The starting design is an antibody Fv, made of a heavy chain (HC) and a light chain (LC), set against the ribosomal processing cysteine protease Prp. All structures and changes in binding described here are a computational model's predictions, and none has been observed in an experiment.

Target sequence: MKRSRSPKPARSPLLVLFQRQARDIVAFEVRGHAGFAPAGSDLVCAAVSALVLASAEGLKRHCAAHAVVLDSGERYQLTLPEGGGSAAQAVLKTMLTGLRAVGRAYPGYMRIRQARLLPTGSRERPKKRRSRAV

Starting design: VH: QVQLQQSGAELVKPGASVKISCKASGVTSTSYIFNWVKQRPGKGLEWIGQIDLRKGRINYNGKFKGKATLTADKSSSTAYMQLSSLSSEDSAVYFCARHSSSRSRGPFEYWGQGTSVTVSS VL: DIQMTQTTSSLSASLGDRVTISCRASQDLFLLANWYQQKPDGTVKLLIYYALKLASGVPSRFSGSGSGTDYSLTISNLEQEDIATYFCQQNFVKNSTFGGGTKLEIK

Backbone model:
């Protein structure tokens, strides 16, 4: 695969947010535009769209996963309220791997973030337990 | 069609305990998770906790831990909530509600009729 | 806890009107917002789930919209039976929370 050297990174890169519950991806959102090239010829946006749409179809056709989807043109959001099992996680983690590859090929045109789903009143970090602390 | 029938109204004295029930009928095998919701007069809805009748797992809103105790009888498809050390703040209508699916993130599709608890001074 | 805010506590409208009830969450719900109707006799019924989907047996004059932190319930062609209090709910995180409710009255 040929890597392309892009011009200046976009001021407002494409934003991808994943929501996790433990190791599982339970939702993701893509918004904005990469700004690599004009609409219709933006390779970064095209690659991201292909990964997202293929993954969404894979969830529907191959994982029997019920997804709630919002596609407003400005934002694509997918949520798995019932979960999808290990097959759905494989699809979503593969999508994330692909998105990271796109991000490495086109630095500065995409930002990927992950957040954990934490209930109010719960702490994400477990208490420190060290063998010496016994 | 799932229906939830709750026990009748309770008039109780401060400091006492009360136990209210929620019996499911028409139950399919898809969900056994019961939620409890509090509504004080003229106020909104407040989630108390949930119990899974099949697995026995219980989750509480921390605000109600120590106040509410959730139990269940799987064989009769009945959930119970005991409220202890009752005070005037516990006077409310209490609802049981059940998910439309086997997972706790689903909407509360089925609701009981509510049980009024009045704590008299 | 995720806070759910319904800034309008009561609303008056005429039969046949289109009304919209708003709900704002303190963080993104990823469409895991629901709407409930509580009739004056106290009975509670699911109307809209996952922000957008109409529950079984609910008239098509009810609809849901929104995303992110902002969600709405719309009642078109208001009928007498729609006198009720309407609650939004998030079920995105473990401690589910409800909005304060919007009481709808008919003029």
């Amino acid at each position: 695969m040929k890597r392309s050297r892009s011009p200046k990174p976009a001021r407002s890169p494409l934003l991808v947010l994943f929501q996790r519950q433990a190791r599982d991806i339970v939702a993701f959102e893509v918004r904005g535009h990469a700004g690599f090239a004009p609409a219709g010829s933006d390779l970064v946006c095209a690659a991201v769209s292909a990964l997202v749409l293929a993954s969404a179809e894979g969830l529907k056709r191959h994982c029997a996963a019920h997804a709630v989807v919002l596609d407003s043109g400005e934002r694509y959001q997918l949520t798995l309220p019932e979960g999808g099992g290990s097959a759905a996680q494989a699809v979503l983690k593969t999508m994330l791997t692909g998105l990271r590859a796109v991000g490495r090929a086109y630095p500065g045109y995409m930002r990927i973030r992950q957040a954990r789903l934490l209930p109010t009143g719960s702490r994400e970090r477990p208490k420190k337990r060290r063998s010496r602390a016994v | 069609q799932v229906q939830l029938q709750q026990s009748g109204a309770e008039l109780v004295k401060p400091g006492a305990s009360v136990k209210i029930s929620c019996k499911a009928s028409g139950v399919t095998s898809t969900s056994y998770i019961f939620n409890w919701v509090k509504q004080r007069p003229g106020k909104g809805l407040e989630w108390i906790g949930q119990i899974d009748l099949r697995k026995g797992r219980i989750n509480y809103n921390g605000k109600f831990k120590g106040k509410a105790t959730l139990t269940a009888d799987k064989s009769s498809s009945t959930a119970y909530m005991q409220l202890s050390s009752l005070s005037s703040e516990d006077s409310a209508v209490y609802f049981c509600a059940r998910h439309s699916s086997s997972r706790s993130r689903g909407p509360f599709e089925y609701w009981g009729q509510g049980t009024s608890v009045t704590v008299s001074s | 806890d995720i806070q759910m805010t319904q800034t309008t506590s009561s609303l008056s409208a005429s039969l046949g009107d289109r009304v919209t009830i708003s709900c704002r969450a303190s963080q993104d719900l990823f469409l895991l917002a629901n709407w409930y109707q509580q009739k004056p006799d106290g009975t509670v019924k699911l109307l809209i789930y996952y922000a957008l989907k109409l529950a079984s047996g609910v008239p098509s004059r009810f609809s849901g919209s929104g995303s992110g932190t902002d969600y709405s319930l719309t009642i078109s062609n208001l009928e007498q039976e729609d006198i009720a209090t309407y609650f939004c709910q998030q079920n995105f995180v473990k401690n589910s929370t409800f909005g304060g409710g919007t009481k709808l009255e008919i003029k």

Numbering runs sequentially along each chain, with no antibody scheme applied. Residues marked HC or LC belong to the binder, and all others belong to the target.

The LC makes most of the contact. In CDR-L1, LC Phe30 lies across strand residues Leu17, Gln19, Ala27, Phe28, Gln77 and Thr79, and its backbone hydrogen-bonds to Thr79. LC Asp28 hydrogen-bonds to Gln77 but sits near the like charge of Glu29. LC Leu31 rests against Val68, Leu70 and Gln77, and LC Leu32 against Thr79 and Pro81. From CDR-L2, LC Tyr50 covers Val68 and Pro81, while LC Phe92 in CDR-L3 meets Gln19 and Leu117. In CDR-H3, HC Arg103 lies against Glu82 and HC Arg105 hydrogen-bonds to Gln21. This design is the first template, meaning the best design so far, on which each trial is built and against which it is judged.

Trial 1, LC D28G+L31F+Y50S, is less likely to bind, by the model. No reliable pose emerges, so only the old contacts offer clues. Glycine cannot make the side-chain hydrogen bond to Gln77, phenylalanine needs more room than leucine beside Val68 and Leu70, and serine is too small to replace a ring over Val68 and Pro81. Any of these could be responsible, and the template stays.

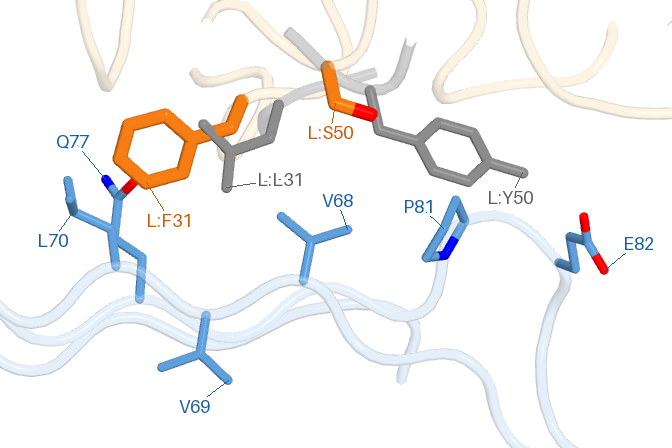
LC L31F+Y50S near Val68, Leu70, Gln77 and Pro81, with old side chains in gray, new ones in orange and target residues in blue. Each close-up shows one of several predicted models, with close polar atoms joined by dashes; a bond that most other predictions lack is treated as absent in the text.

Trial 2 combines HC R57E with LC F30W+K94L, and the model finds it more likely to bind. LC Trp30 covers much the same strand surface as the phenylalanine, trading packing against Thr79 for Glu29 while keeping the backbone hydrogen bond. A broader ring plausibly suits this wide patch. HC Glu57, in CDR-H2, grazes Lys128 where the arginine had no stable partner, and LC position 94 has none before or after. The pose shifts, bringing HC Ser101 against Glu82 and parting HC Arg105 from Gln21 and LC Phe92 from Gln19. No single substitution can take the credit, and all three enter the template.

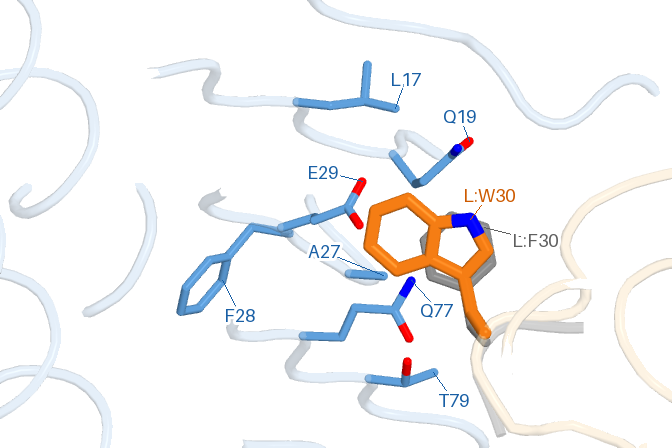
LC F30W with Leu17, Gln19, Ala27, Phe28, Glu29, Gln77 and Thr79.

In trial 3, LC K53R makes the design more likely to bind, by the model. The lysine in CDR-L2 only brushed Ala67 and Val68, whereas arginine hydrogen-bonds to His66 and to the backbone of Ala67. Since the charge is unchanged, the gain probably comes from the guanidinium group's reach and extra donors. LC Leu32 also picks up Val68, though LC Trp30 loses its backbone bond to Thr79. The arginine is carried forward.

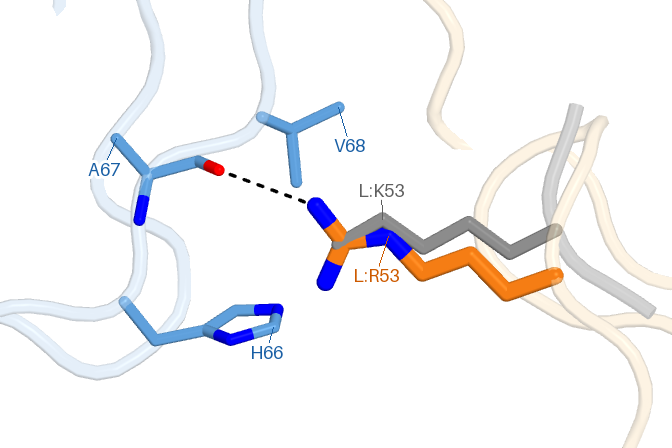
LC K53R with His66, Ala67 and Val68.

With LC L32H, trial 4 is predicted to be far less likely to bind. Leucine touched Val68, Thr79 and Pro81, and histidine keeps only Thr79. The pose moves and LC Asp28 loses its bond to Gln77, although HC Ser101 gains one to Glu82. A flat, polar ring seems a poor replacement for an aliphatic side chain on this largely nonpolar patch. The template keeps leucine.

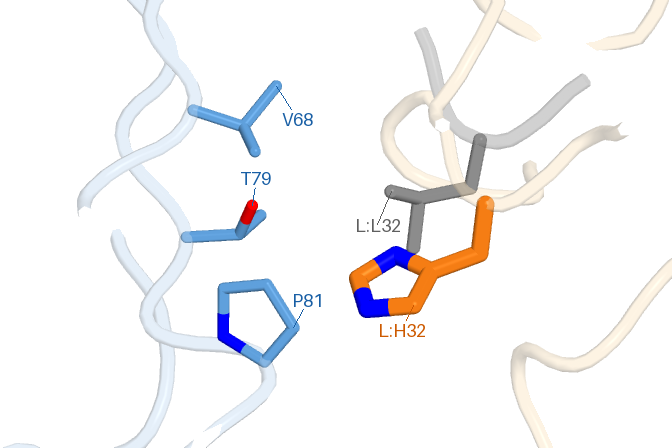
LC L32H with Val68, Thr79 and Pro81.

Trial 5 joins HC I51L+I58T to LC Y50V and is far less likely to bind, by the model. The complex has no dependable pose. HC Ile51 had no lasting target contact and HC Ile58 only skimmed Glu124, but LC Tyr50 lay against His66, Val68 and Pro81. Shrinking that ring to valine is the natural suspect, though the trial does not isolate it. None of the three is kept.

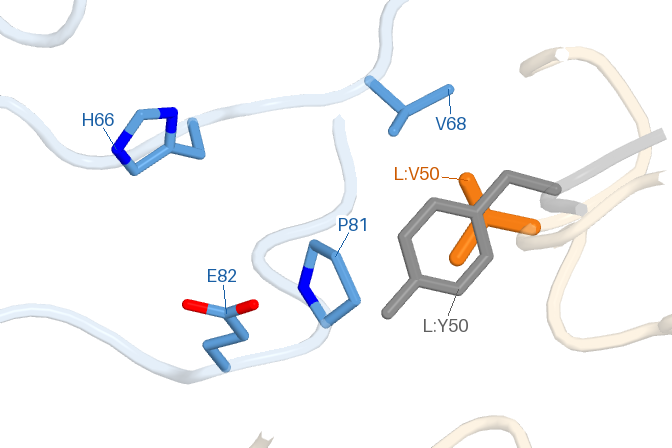
LC Y50V with His66, Val68, Pro81 and Glu82.

For trial 6, LC L52D+V93L, the model gives a design that is more likely to bind. LC position 52 has no persistent target contact as either leucine or aspartate. In CDR-L3, LC Val93 rested on Thr120, and the leucine makes only glancing contact with Leu117. These contacts do not explain the gain. Both substitutions join the template.

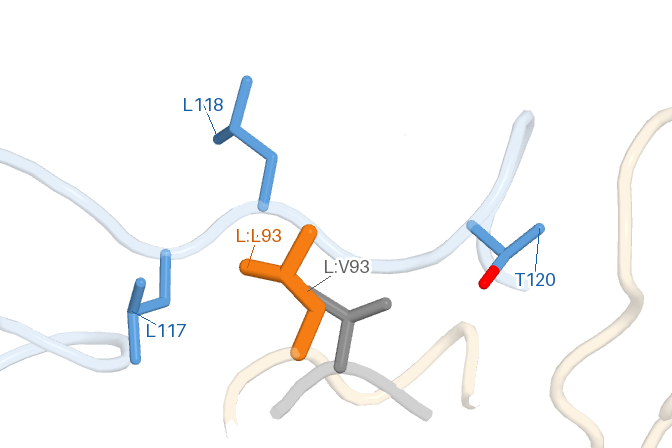
LC V93L with Leu117, Leu118 and Thr120.

Trial 7, HC I58T+S102K, is about as likely to bind as the template, by the model. Where isoleucine skimmed Glu124, HC Thr58 hydrogen-bonds to that residue's backbone through both its own backbone and its side chain. HC position 102 stays without a regular partner, and LC Arg53 loses its bond to Ala67. The new bonds bring no net benefit, so the template stands.

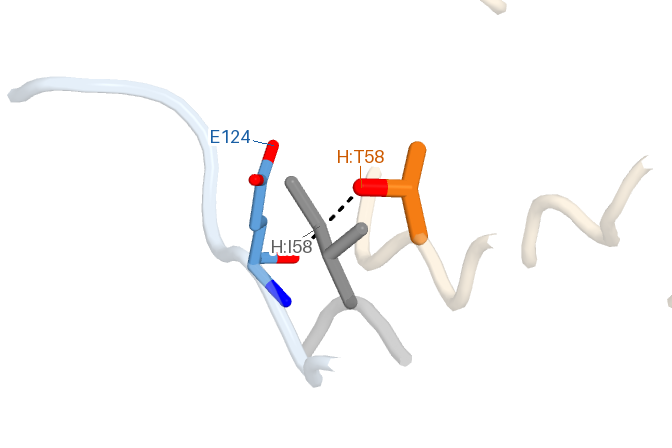
HC I58T with Glu124.

In trial 8, HC R103K leaves the design neither more nor less likely to bind in the prediction. Arginine lay against Glu82 and Gly83 and hydrogen-bonded to the Glu82 backbone, while lysine retains just the packing against Glu82. A long, positive side chain beside this acidic residue may be sufficient without that bond. The template retains arginine.

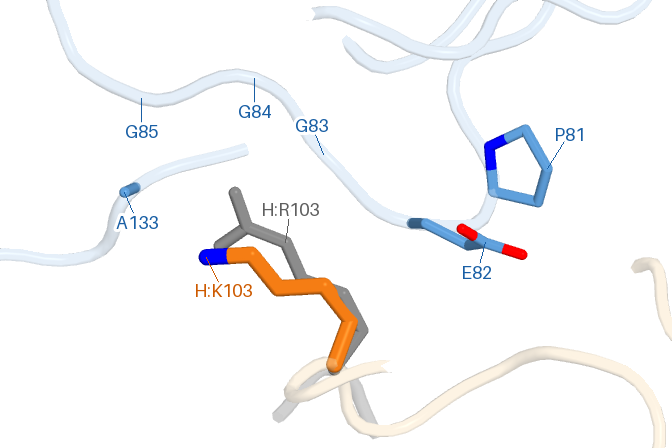
HC R103K with Pro81, Glu82, Gly83, Gly84 and Gly85.

Trial 9 makes LC D28T+L31H+L93I, which the model rates far less likely to bind. It cannot place the binder with any certainty. In the template, LC Asp28 forms a salt bridge with Arg75 as well as its bond to Gln77, and neutral threonine cannot supply that bridge. Histidine brings polarity to where LC Leu31 met Val68 and Leu70, while LC Leu93 had little contact to lose. The CDR-L1 changes are the likelier causes, but they cannot be separated, and the set is dropped.

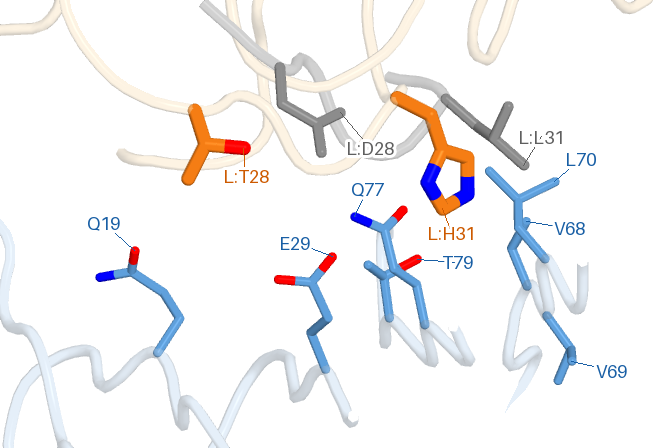
LC D28T+L31H with Glu29, Val68, Leu70 and Gln77.

HC G56Q, in trial 10, is about as likely to bind as the template, by the model. The glycine lightly touched Arg125 and Pro126, and glutamine settles against Pro126, while the bond from LC Arg53 to Ala67 disappears. There appears to be room for a side chain here but little reward, and glycine stays.

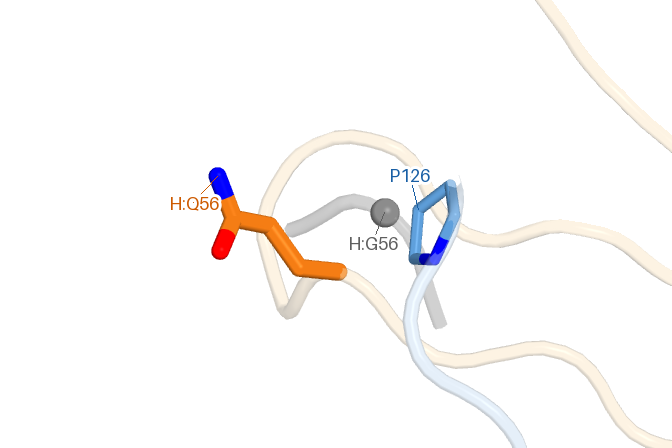
HC G56Q with Pro126.

Trial 11 is LC L32I, and the predicted likelihood of binding is essentially unchanged. Isoleucine meets Val68, Thr79 and Pro81 just as leucine does. Elsewhere, HC Arg105 gains Pro81 and LC Trp30 gains Leu17, while LC Asn95 leaves Thr120. Set beside the histidine result, this suggests that aliphatic bulk matters more here than the exact branching. The template is unchanged.

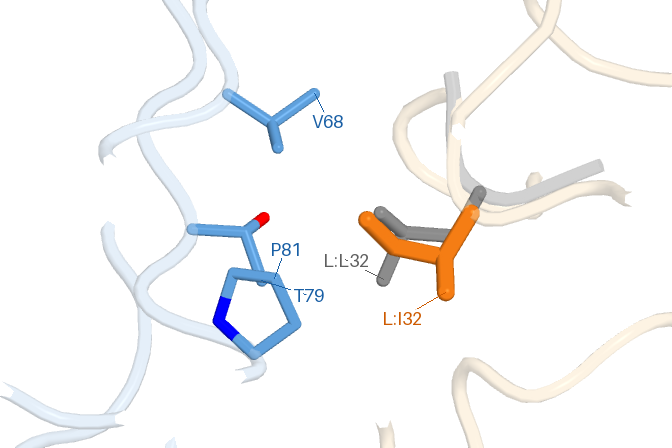
LC L32I with Val68, Thr79 and Pro81.

Trial 12 pairs HC I58V with LC L94Y and is no more or less likely to bind, by the model. HC Val58 forms a backbone-to-backbone hydrogen bond with Glu124, and LC position 94 swaps a faint contact with Thr120 for one with Pro119. HC Ser101 closes on Glu82, and HC Arg103 and HC Arg105 on Pro81, but LC Asn95 loses Thr120. Both substituted positions look tolerant, and neither change is adopted.

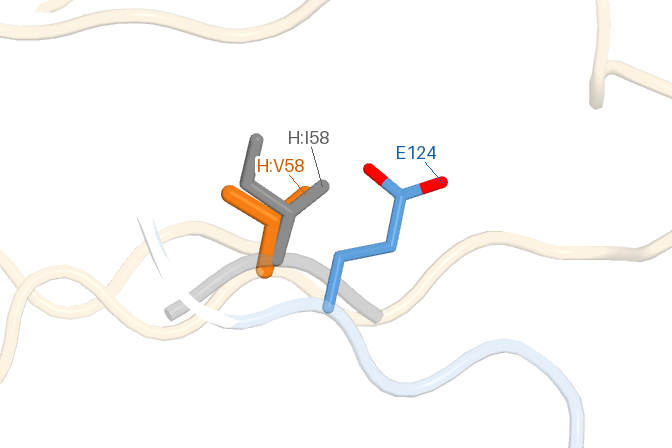
HC I58V with Glu124.

In trial 13, HC I58T with LC L31N+L94E is far less likely to bind, according to the model. HC Thr58 again bonds to the Glu124 backbone, and LC Glu94 only brushes Leu118 and Thr120. LC Asn31 keeps Leu70 but gives up the leucine's contact with Val68. As the pose shifts, LC Trp30 gains Thr79, LC Arg53 loses its bond to Ala67, and LC Asn95 loses Thr120. Because HC Thr58 was tolerated in trial 7, suspicion falls on the polar amide at LC position 31, although the new charge at LC position 94 may contribute. The template stays.

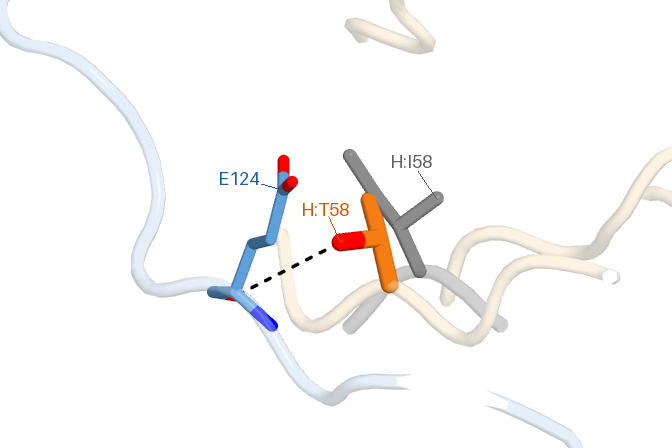
HC I58T with Glu124.

Trial 14 changes one residue, LC Y50K, and is far less likely to bind, by the model. Tyrosine covered Val68 and Pro81 and hydrogen-bonded to Glu82, whereas with lysine no trustworthy pose is found. A positive charge might seem suited to Glu82, but a thin, flexible chain probably cannot replace the ring's broad face. Tyrosine remains.

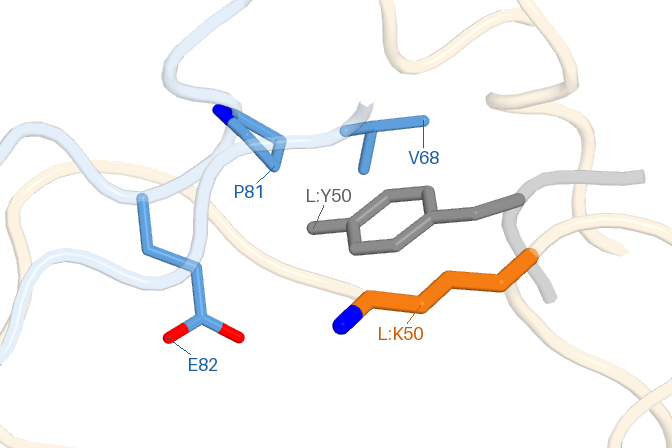
LC Y50K with Val68, Pro81 and Glu82.

Trial 15, HC R105S with LC Y50W+L94M, comes out less likely to bind in the model. LC Trp50 still covers Val68 and Pro81, but lies against Glu82 without the tyrosine's hydrogen bond. HC Ser105 loses the arginine's light contacts with Val26, Thr79, Leu80, Pro81 and Leu117. LC Met94 rests on Pro119 instead of grazing Thr120, HC Ser101 gains Glu82, and LC Trp30 gains Leu17. The lost bond or the shortened CDR-H3 side chain could account for the decline, and the substitutions are not kept.

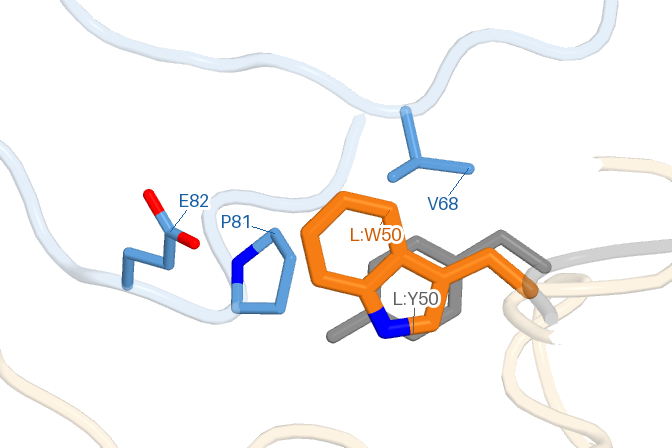
LC Y50W with Val68, Pro81 and Glu82.

The best design overall is the template from trial 6, carrying HC R57E and LC F30W+L52D+K53R+V93L+K94L. By the model, it is far more likely to bind than the starting design, with moderate confidence in the interface.

Final design: VH: QVQLQQSGAELVKPGASVKISCKASGVTSTSYIFNWVKQRPGKGLEWIGQIDLRKGEINYNGKFKGKATLTADKSSSTAYMQLSSLSSEDSAVYFCARHSSSRSRGPFEYWGQGTSVTVSS VL: DIQMTQTTSSLSASLGDRVTISCRASQDLWLLANWYQQKPDGTVKLLIYYADRLASGVPSRFSGSGSGTDYSLTISNLEQEDIATYFCQQNFLLNSTFGGGTKLEIK

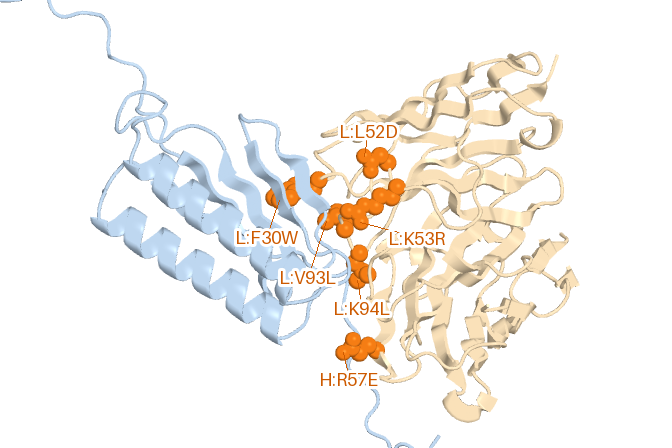
The whole final complex, with the target in pale blue, the binder in pale orange and side chains that differ from the start as orange spheres.

The predictions favor a binder that covers the target's strands and the neighboring Pro81 with aromatic and aliphatic LC side chains. Tryptophan at LC position 30 spans the surface around Gln19, Ala27 and Gln77, though its benefit is never isolated. LC position 32 takes leucine or isoleucine against Val68, Thr79 and Pro81. Leucine is the safest choice at LC position 31, where every replacement, always made alongside other substitutions, fares worse. Tyrosine is preferred at LC position 50, with its ring over Val68 and Pro81 and a hydrogen bond to Glu82.

Around this core, the model favors arginine at LC position 53 near Ala67, and accepts arginine or lysine at HC position 103 beside Glu82. LC Asp28 is worth keeping for Arg75 and Gln77, despite nearby Glu29. In the final pose HC Glu57 forms a salt bridge with Arg123, and HC framework residues touch Thr120, Ser122 and Glu124, but extra contacts to this loop from HC positions 56 and 58 bring no predicted gain. The changes to avoid, on these predictions, are polar side chains at LC positions 31 and 32 and any loss of the aromatic ring at LC position 50.